# Side-chain changes in an antibody Fv modelled against quinolinate synthase

Target, quinolinate synthase from Pseudomonadota (possibly a single domain): MKTLKQQHEEYLARVKAKGAKTLTFVTPCCGKTVEDMAAHAGETWDTLATCPHCETIYWKVATDSEIVATIPDKAA

Starting Fv: VH: EVQLVQSGAEVKKPGESLKISCKGSGYPFRIAVESWVRQMPGKGLEWMGFILPKRRRANYAPSFQGQVTISADKSISTAYLQWSSLKASDTAMYYCARHAVDLHGFHLDSWGQGTLVTVSS VL: DIQMTQSPSSLSASVGDRVTITCRASQSIGFNVAWYQQKPGKAPKLLIYADFDLESGVPSRFSGSGSGTDFTLTISSLQPEDFATYYCQQGKSGRLTFGQGTKVEIK

A model of the two together, with the target as the first chain:
């Protein structure tokens, strides 16, 4: 069974082989730098995603110039 | 191994309340994401919403906002789907499913067996 | 919300046929599509995630491709156990949307 980090590394290799632009961001949970695919120009890609280092779930928003991840708020 | 076990089939009348359950095991339920999916007889899959048990936060699809309540009790690893007043049109199969631990998307890798809810006079 | 339009809504095929099902998103969603198989009376089963990654235990005759708005699921050589309904799904903004389904039937 592959770790999330291994799965992420394989994903990056595939998208880079297809010529995708990548960006880096700092995770909001554990402060690690993560590389990921940039969105296409004029598009915004957002989803729930899991940190490959600590498995915390965050919102990830990508544009063609930056990726920002934030912790879903709020506790009740 | 991941398991999602749902409460049994229900036969109800219009206007009655109902709360169905989904118990998760084999994974850390507290920090996971659980979704509910409706399938009306002979129809496709409709996502209803999810619950983040750690945050006690539910997010709903627009057509289900205000129509149902999604909740969880993390002390017993259980998610719930609840109606205050059932309608005949609520007759459907209801699945719970776990959001995958994944970097790239929001997809459902483990599903409960389903709970059939029948609402008829 | 993002709409997912599957085509065809149904198809008839023979064992051994190559089957292609398409799904179109109303806006670009990148590498965010999953594919599910559902047999009558059973819960859906995840086949493909992140557009083309196979879920564990899924036969290699299933493959996914596409990006942006256009995505495909391919079964390279249809087997008797593959007659089922297939759904695509996207999860942008934490809101899942399923395609309407494609029923694959015996010819």
């Amino acid at each position: 069974m592959k770790t999330l980090k291994q799965q992420h590394e394989e994903y990056l290799a595939r998208v880079k082989a297809k010529g995708a632009k990548t960006l880096t961001f700092v995770t909001p949970c554990c402060g690690k730098t993560v590389e990921d695919m940039a969105a296409h120009a004029g598009e915004t890609w957002d989803t729930l995603a899991t940190c490959p280092h600590c498995e915390t779930i965050y919102w990830k928003v990508a544009t063609d110039s930056e990726i920002v991840a934030t912790i879903p708020d709020k506790a009740a | 191994e991941v398991q999602l076990v749902q409460s049994g089939a229900e036969v109800k009348k219009p206007g009655e309340s109902l709360k169905i359950s989904c118990k998760g095991s084999g994974y850390p339920f507290r920090i996971a994401v659980e979704s509910w999916v409706r399938q009306m007889p002979g129809k496709g899959l409709e996502w209803m919403g999810f619950i983040l048990p750690k945050r006690r936060r539910a997010n709903y699809a627009p057509s289900f906002q205000g129509q149902v309540t999604i909740s969880a009790d993390k002390s017993i690893s259980t998610a719930y789907l609840q109606w205050s007043s059932l309608k005949a049109s609520d007759t459907a199969m209801y699945y719970c499913a776990r959001h995958a631990v994944d970097l790239h998307g929001f997809h459902l890798d483990s599903w409960g067996q389903g709970t059939l809810v029948t609402v008829s006079s | 919300d993002i709409q997912m339009t599957q085509s065809p809504s149904s198809l008839s095929a023979s064992v051994g046929d190559r089957v292609t099902i398409t799904c179109r998103a109303s806006q670009s969603i990148g590498f965010n599509v999953a594919w599910y198989q559902q047999k009558p009376g059973k819960a859906p089963k995840l086949l493909i995630y992140a557009d083309f990654d196979l879920e564990s235990g899924v036969p290699s005759r299933f493959s996914g491709s596409g990006s942006g708005t256009d995505f495909t699921l391919t079964i390279s050589s249809l087997q008797p156990e593959d007659f089922a309904t297939y759904y695509c799904q996207q999860g942008k903004s934490g809101r899942l949307t399923f395609g309407q389904g494609t029923k694959v039937e015996i010819k």

The site comprised a helix bearing Tyr11 and Arg14, strands bearing Asp46, Leu48 and Ile57, and loops around Glu43 and Pro72. All structures and binding changes were predicted, not measured.

Binder residues are marked heavy or light and numbered sequentially along each chain; unmarked residues are the target's. Each trial modified the reference, meaning the best design so far.

## Trial 1

Heavy phenylalanine 50, against Leu48, was changed to tyrosine; heavy glycine 105, grazing Thr47 and Leu48, to leucine; and light serine 28, hydrogen-bonded to Glu43, to asparagine. The variant was predicted to associate about as readily as the reference. Heavy Tyr50 still met Leu48, heavy Leu105 found no steady partner, and light Asn28 bonded to His40 instead, perhaps an even trade.

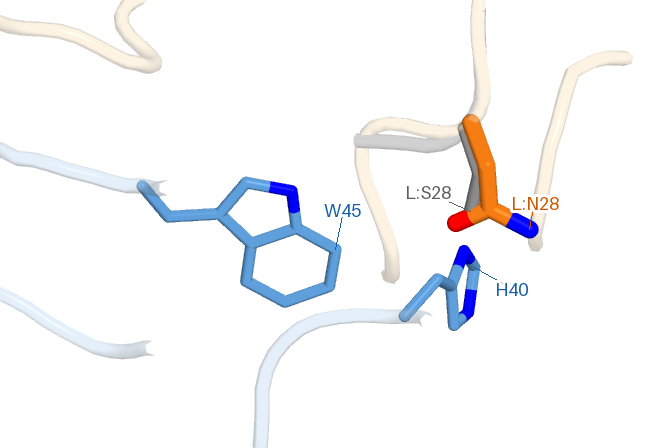
Light serine 28 to asparagine near His40 and Trp45, the old binder overlaid on the new pose (old side chain gray, new orange, target blue). Dashes in these pictures mark polar contacts in a single prediction; the text follows the consensus of the predictions, so the two can differ.

## Trial 2

Heavy phenylalanine 50 was changed to arginine, and light serine 93, hydrogen-bonded to Asp46, to lysine. In the model, the variant engaged the target about as strongly as the reference. Its pose was too uncertain to interpret.

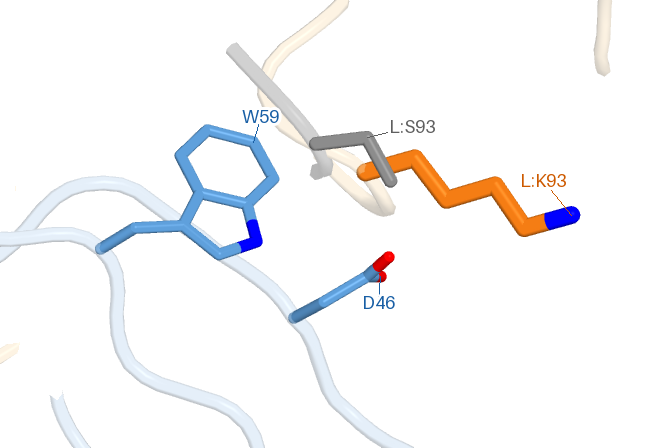
Light serine 93 to lysine, with Asp46 and Trp59.

## Trial 3

Heavy phenylalanine 50 was changed to tyrosine, heavy glycine 105 to arginine, and light serine 93 to phenylalanine. Predicted tightness was essentially unchanged. Heavy Arg105 reached Leu48, Ala49 and Thr50, and light Phe93 retained backbone bonding to Asp46. Possibly offsetting the gains, heavy Phe106 left Leu48 and light Phe31 left Tyr11.

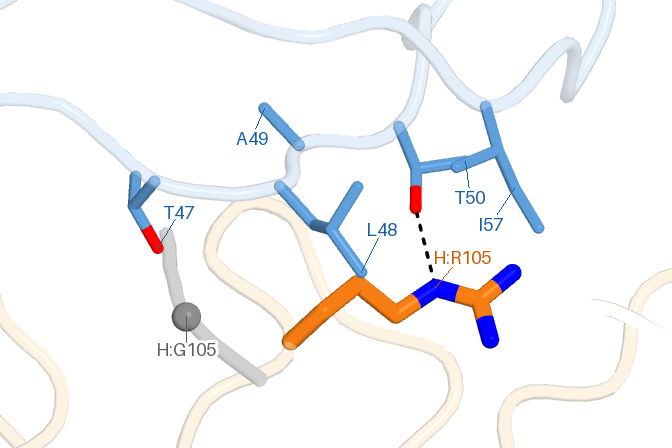
Heavy glycine 105 to arginine, with Leu48, Ala49 and Thr50.

## Trial 4

Heavy isoleucine 31, grazing Ile57, was changed to leucine; heavy leucine 52, against Pro72, to arginine; and heavy glycine 105 to tyrosine. Expected affinity remained similar. No reliable pose emerged to explain this.

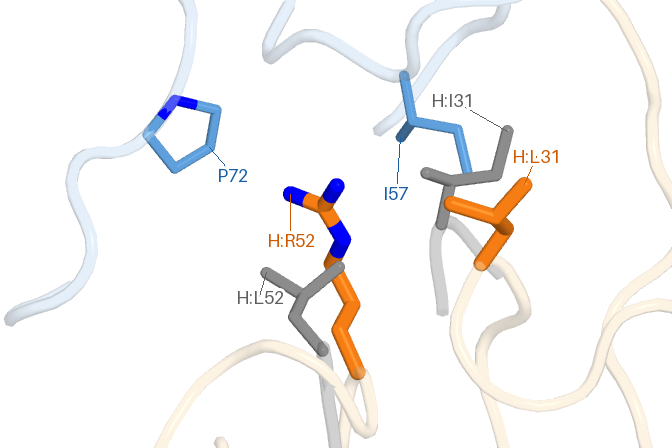
Heavy leucine 52 to arginine and heavy isoleucine 31 to leucine, with Ile57 and Pro72.

## Trial 5

Heavy phenylalanine 50 was changed to tyrosine, heavy arginine 56 to lysine, and light isoleucine 29 to phenylalanine; the latter two had lacked steady contacts. Computed affinity stayed level. The pose shifted, bringing heavy Ile31 against Glu55 but costing heavy Asp102 a bond to Thr50. Heavy Tyr50 again met Leu48, suggesting that either ring suited this leucine.

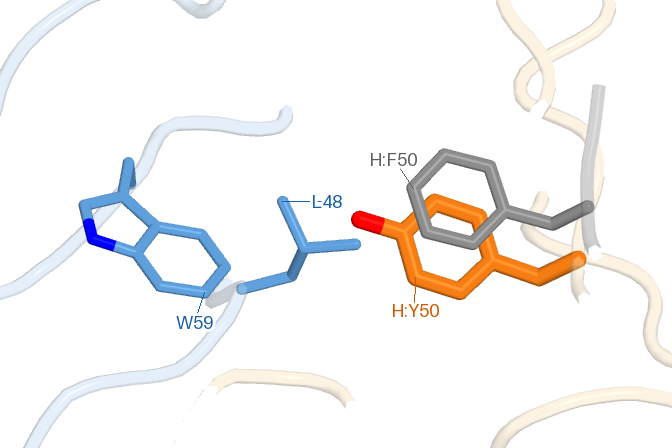
Heavy phenylalanine 50 to tyrosine, with Leu48 and Trp59.

## Trial 6

Light asparagine 32, which brushed Thr47, was changed to glycine. Modelled association was comparable to that of the reference. The contact vanished while light Phe31 gained Trp45, so the asparagine had probably contributed little.

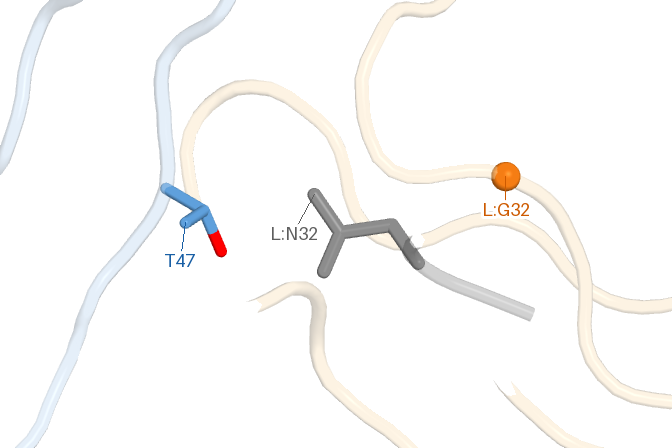
Light asparagine 32 to glycine, with Thr47.

## Trial 7

Heavy valine 101, against Leu4 and Thr50, was changed to threonine; light phenylalanine 31, against Tyr11 and Val15, to tyrosine; and light glycine 94, grazing Trp59, to proline. The variant was predicted to engage the target less strongly. Its pose was uncertain, but hydroxyls at nonpolar contacts or proline's rigid backbone could have been responsible.

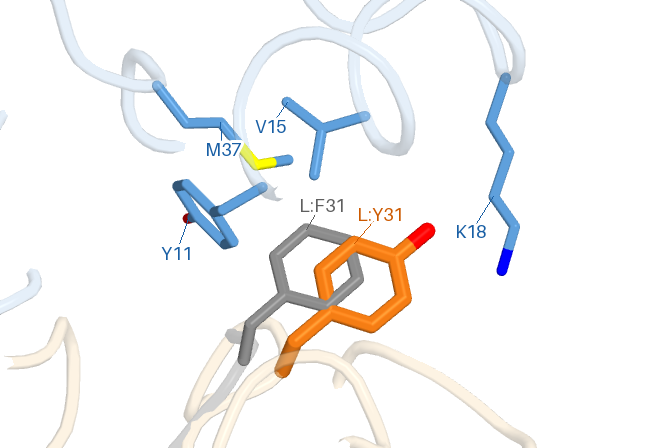
Light phenylalanine 31 to tyrosine, overlaid on the earlier pose, with Tyr11, Val15, Lys18 and Met37.

## Trial 8

Heavy histidine 104, against Tyr11, was changed to methionine, and light phenylalanine 52, against Arg14, to tyrosine. The sequence was computed to bind about as tightly as before. In a shifted pose, heavy Met104 only skimmed the target, light Tyr52 met Met37, and light Asp53 lost its salt bridge to Arg14. These contacts did not explain the level result.

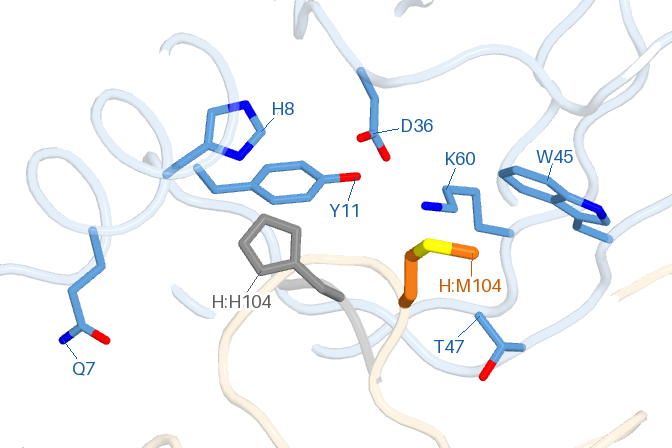
Heavy histidine 104 to methionine, with Tyr11, Thr47 and Lys60.

## Trial 9

Heavy arginine 57, grazing Asp73 and Lys74, was changed to phenylalanine; heavy alanine 58, without steady contact, to threonine; and heavy leucine 103, against His8 and Pro52, to phenylalanine. Predicted affinity was higher, and this variant became the reference. Heavy Phe57 lay against Trp59 and Pro72, heavy Phe103 added Val34 and Asp36, and heavy Arg55 and Arg56 reached Lys74. Heavy Thr58 remained unengaged. The rings plausibly buried more nonpolar surface, although neither was tested alone.

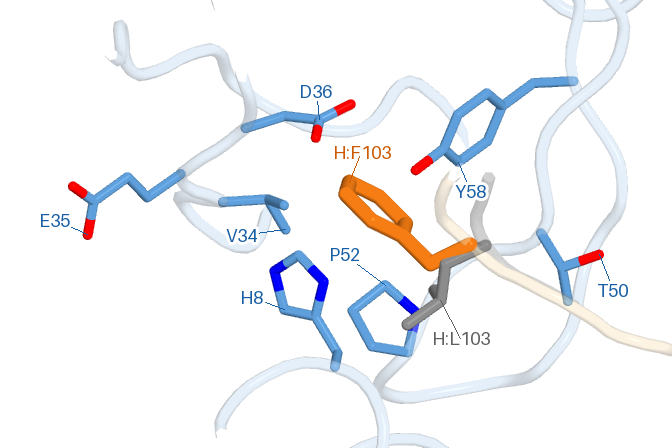
Heavy leucine 103 to phenylalanine, with His8, Val34, Asp36 and Pro52.

## Trial 10

Light phenylalanine 52, against Arg14, was changed to aspartate, and light serine 93, now only grazing Asp46 and Thr47, to threonine. Computed affinity rose, and both changes were carried forward. Light Asp52 formed a salt bridge with Arg14, which also bonded to the light Ala50 backbone, while light Thr93 made only glancing contacts. Charge pairing was the likelier cause, though it was not isolated.

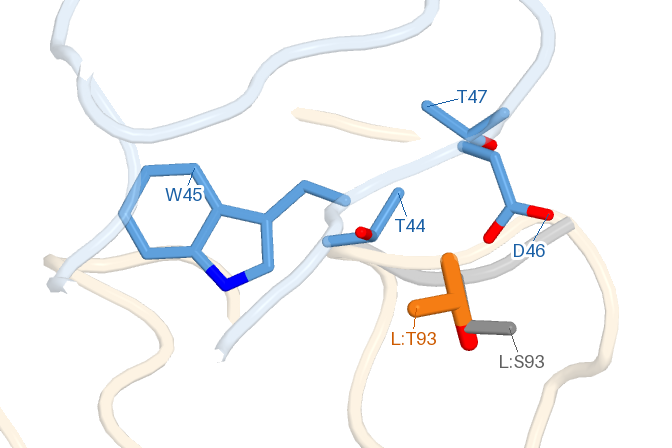
Light serine 93 to threonine, with Thr44, Trp45, Asp46 and Thr47.

## Trial 11

Heavy phenylalanine 57, against Leu48, Trp59 and Pro72, was changed to isoleucine, and light phenylalanine 31, against Arg14, Val15 and Lys18, to threonine. The variant was predicted to associate far less readily. No dependable pose was obtained; the smaller, branched side chains may have left one or both patches poorly covered.

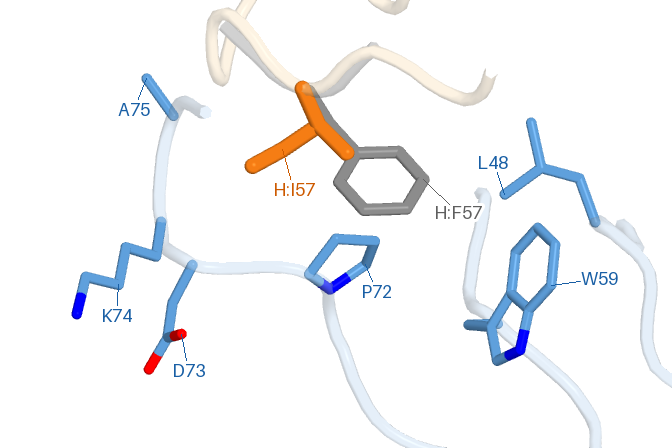
Heavy phenylalanine 57 to isoleucine, with Leu48, Trp59 and Pro72.

## Trial 12

Heavy valine 101, now grazing Leu4 and Thr50, was changed to tryptophan; light glycine 91, grazing Thr47, to asparagine; and light threonine 93, skimming Thr44 to Thr47, to tryptophan. Modelled engagement was much weaker. Light Trp93 lay against Asp46, but the other new residues made little contact, and light Gln27 and Ser28 lost their hold on Glu43, His40 and Trp45. The combined bulk may have displaced that light-chain loop.

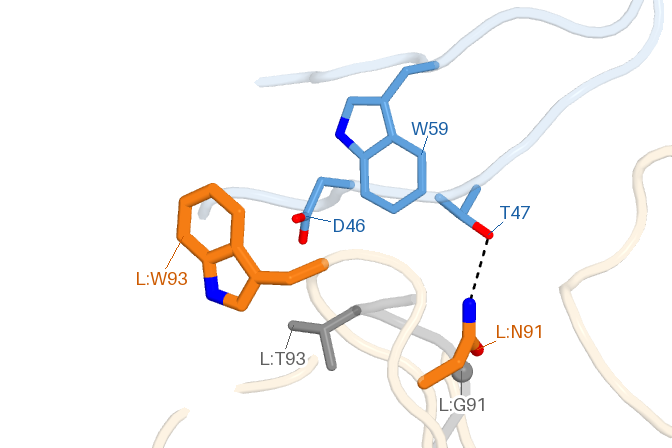
Light threonine 93 to tryptophan and light glycine 91 to asparagine near Asp46, Thr47 and Trp59, the old binder overlaid on the new pose.

## Trial 13

Heavy leucine 52, now against Ile57, was changed to proline; heavy phenylalanine 57, against Leu48, Trp59 and Pro72, to tryptophan; and light glycine 94, backbone-bonded to Asp46 and Thr47, to leucine. The sequence was predicted to bind far more loosely. With the pose unresolved, loop distortion and crowding were both possible causes.

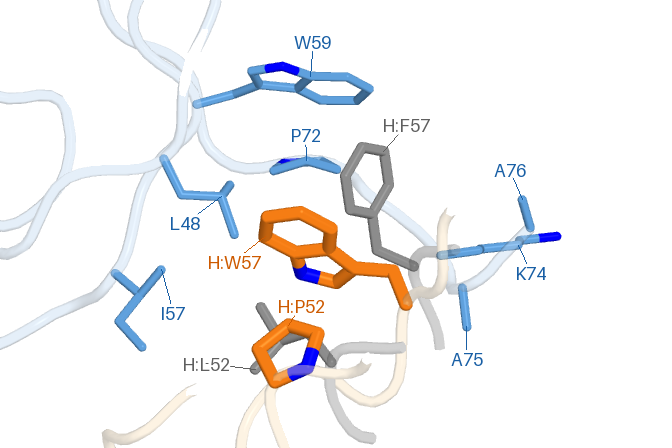
Heavy phenylalanine 57 to tryptophan and heavy leucine 52 to proline, with Leu48, Ile57, Trp59 and Pro72.

## Trial 14

Heavy leucine 52, against Ile57, was changed to tyrosine. Expected affinity was about the same, and the reference was retained. The ring spanned Ile57 and Pro72, and light Asp51 paired with Arg14. However, heavy Arg56 approached the like-charged Lys74, possibly cancelling the benefit.

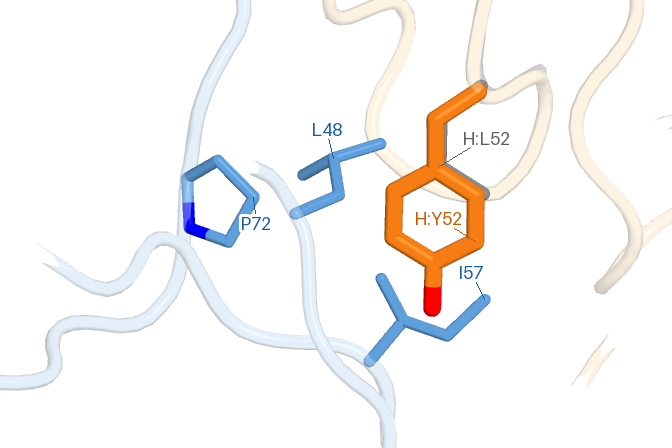
Heavy leucine 52 to tyrosine, with Leu48, Ile57 and Pro72.

## Trial 15

Heavy leucine 52 was again changed to tyrosine, along with heavy phenylalanine 106, against Leu48 and Ala49, to methionine, and light lysine 92, against Trp45, to glutamine. Predicted affinity rose, making this the reference. Heavy Met106 kept Leu48, light Gln92 kept Trp45 and added a backbone bond to Asp46, and heavy Asp102 paired with the Thr50 backbone. Because the tyrosine alone had been neutral, the gain probably required one or both accompanying changes, perhaps through better backbone alignment.

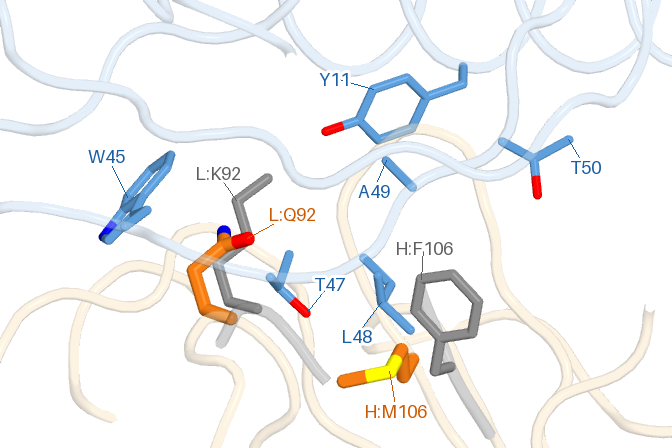
Light lysine 92 to glutamine and heavy phenylalanine 106 to methionine, with Trp45, Leu48 and Ala49.

## Trial 16

Light glycine 30, which brushed Met37 and Trp45, was changed to valine. The variant was predicted to associate more readily and became the reference. Light Val30 rested against Met37, light Phe31 regained Arg14, and light Arg95 formed a salt bridge with Asp46, although light Ser28 lost His40 and Glu43. This lone change presumably helped by filling space beside the hydrophobic methionine.

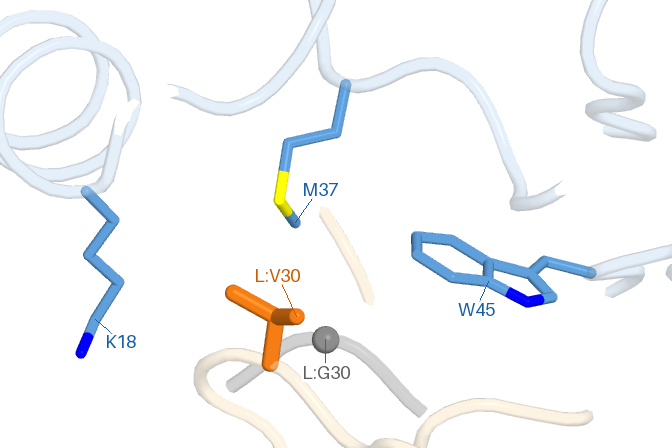
Light glycine 30 to valine, with Lys18, Met37 and Trp45.

## Trial 17

Heavy isoleucine 31, grazing Ile57, was changed to threonine; heavy histidine 104, against Tyr11, to asparagine; and light phenylalanine 31, spanning Tyr11, Arg14, Val15, Lys18 and Met37, to leucine. Modelled engagement was about as strong, so the reference stood. Light Leu31 kept only Tyr11, Arg14 and Val15. New polar links, including heavy Asn104 to Lys60 and light Asp51 to Lys18, may have compensated.

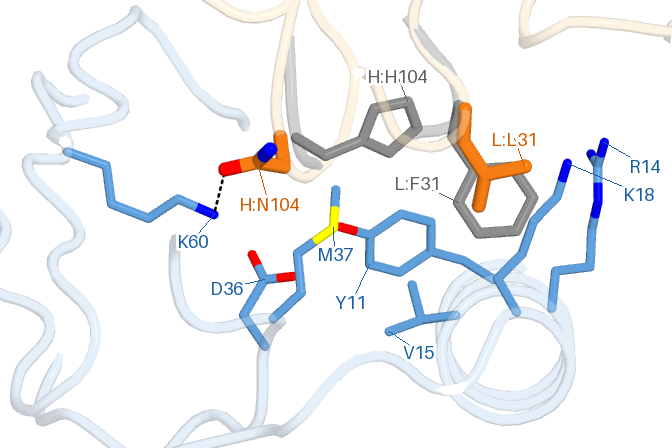
Light phenylalanine 31 to leucine and heavy histidine 104 to asparagine, with Tyr11, Arg14, Val15 and Lys60.

## Trial 18

Heavy histidine 107, which had no steady contact, was changed to tyrosine. Predicted tightness was essentially unchanged. The tyrosine likewise found no partner, consistent with a position outside the interface.

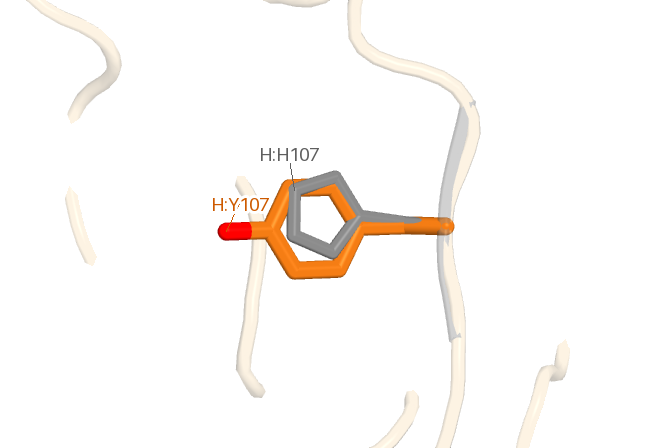
Heavy histidine 107 to tyrosine, with no target residue near enough to draw.

## Final design and target preferences

The best design came from trial 16 and included the changes from trials 9, 10 and 15. It was predicted to bind far better than the starting Fv, with a confidently modelled interface.

Final Fv: VH: EVQLVQSGAEVKKPGESLKISCKGSGYPFRIAVESWVRQMPGKGLEWMGFIYPKRRFTNYAPSFQGQVTISADKSISTAYLQWSSLKASDTAMYYCARHAVDFHGMHLDSWGQGTLVTVSS VL: DIQMTQSPSSLSASVGDRVTITCRASQSIVFNVAWYQQKPGKAPKLLIYADDDLESGVPSRFSGSGSGTDFTLTISSLQPEDFATYYCQQGQTGRLTFGQGTKVEIK

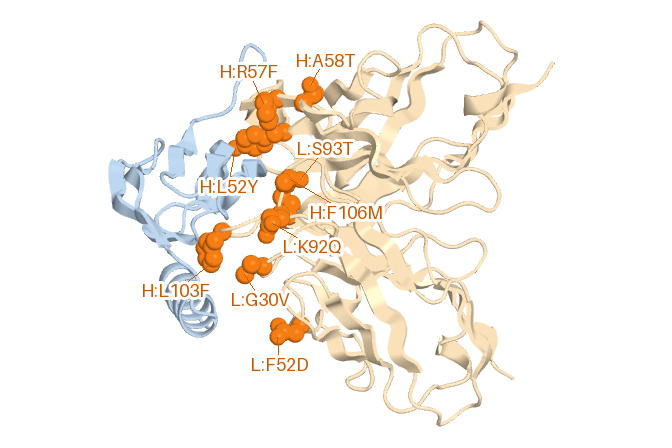
The final complex, with the target pale blue, the binder pale orange, and side chains differing from the start as orange spheres.

The predictions favored hydrophobic cover across the site. Heavy Phe50, Phe57, Val101 and Met106 surrounded Leu48, with heavy Phe57 extending to Trp59 and Pro72, and heavy Tyr52 to Ile57 and Pro72. Heavy Phe103 and light Phe31 covered the helix, though leucine was tolerated at light 31 alongside other changes. A small hydrophobe at light 30, beside Met37, was the only change shown to help alone.

The favored polar contacts were complementary: light Asp52 and Asp53 paired with Arg14, light Arg95 with Asp46, and heavy Arg55 with Asp73. Backbone bonds joined heavy Asp102 to Thr50 and light Gly94 to Asp46.

The predictions disfavored variants that replaced heavy Phe57 with isoleucine or tryptophan, heavy Val101 with threonine or tryptophan, or light Gly94 with proline or leucine. Variants carrying tyrosine or threonine at light 31, proline at heavy 52, or light Asn91 with Trp93 also fared worse. All of these changes came in combinations, so each remained a caution rather than an established cause.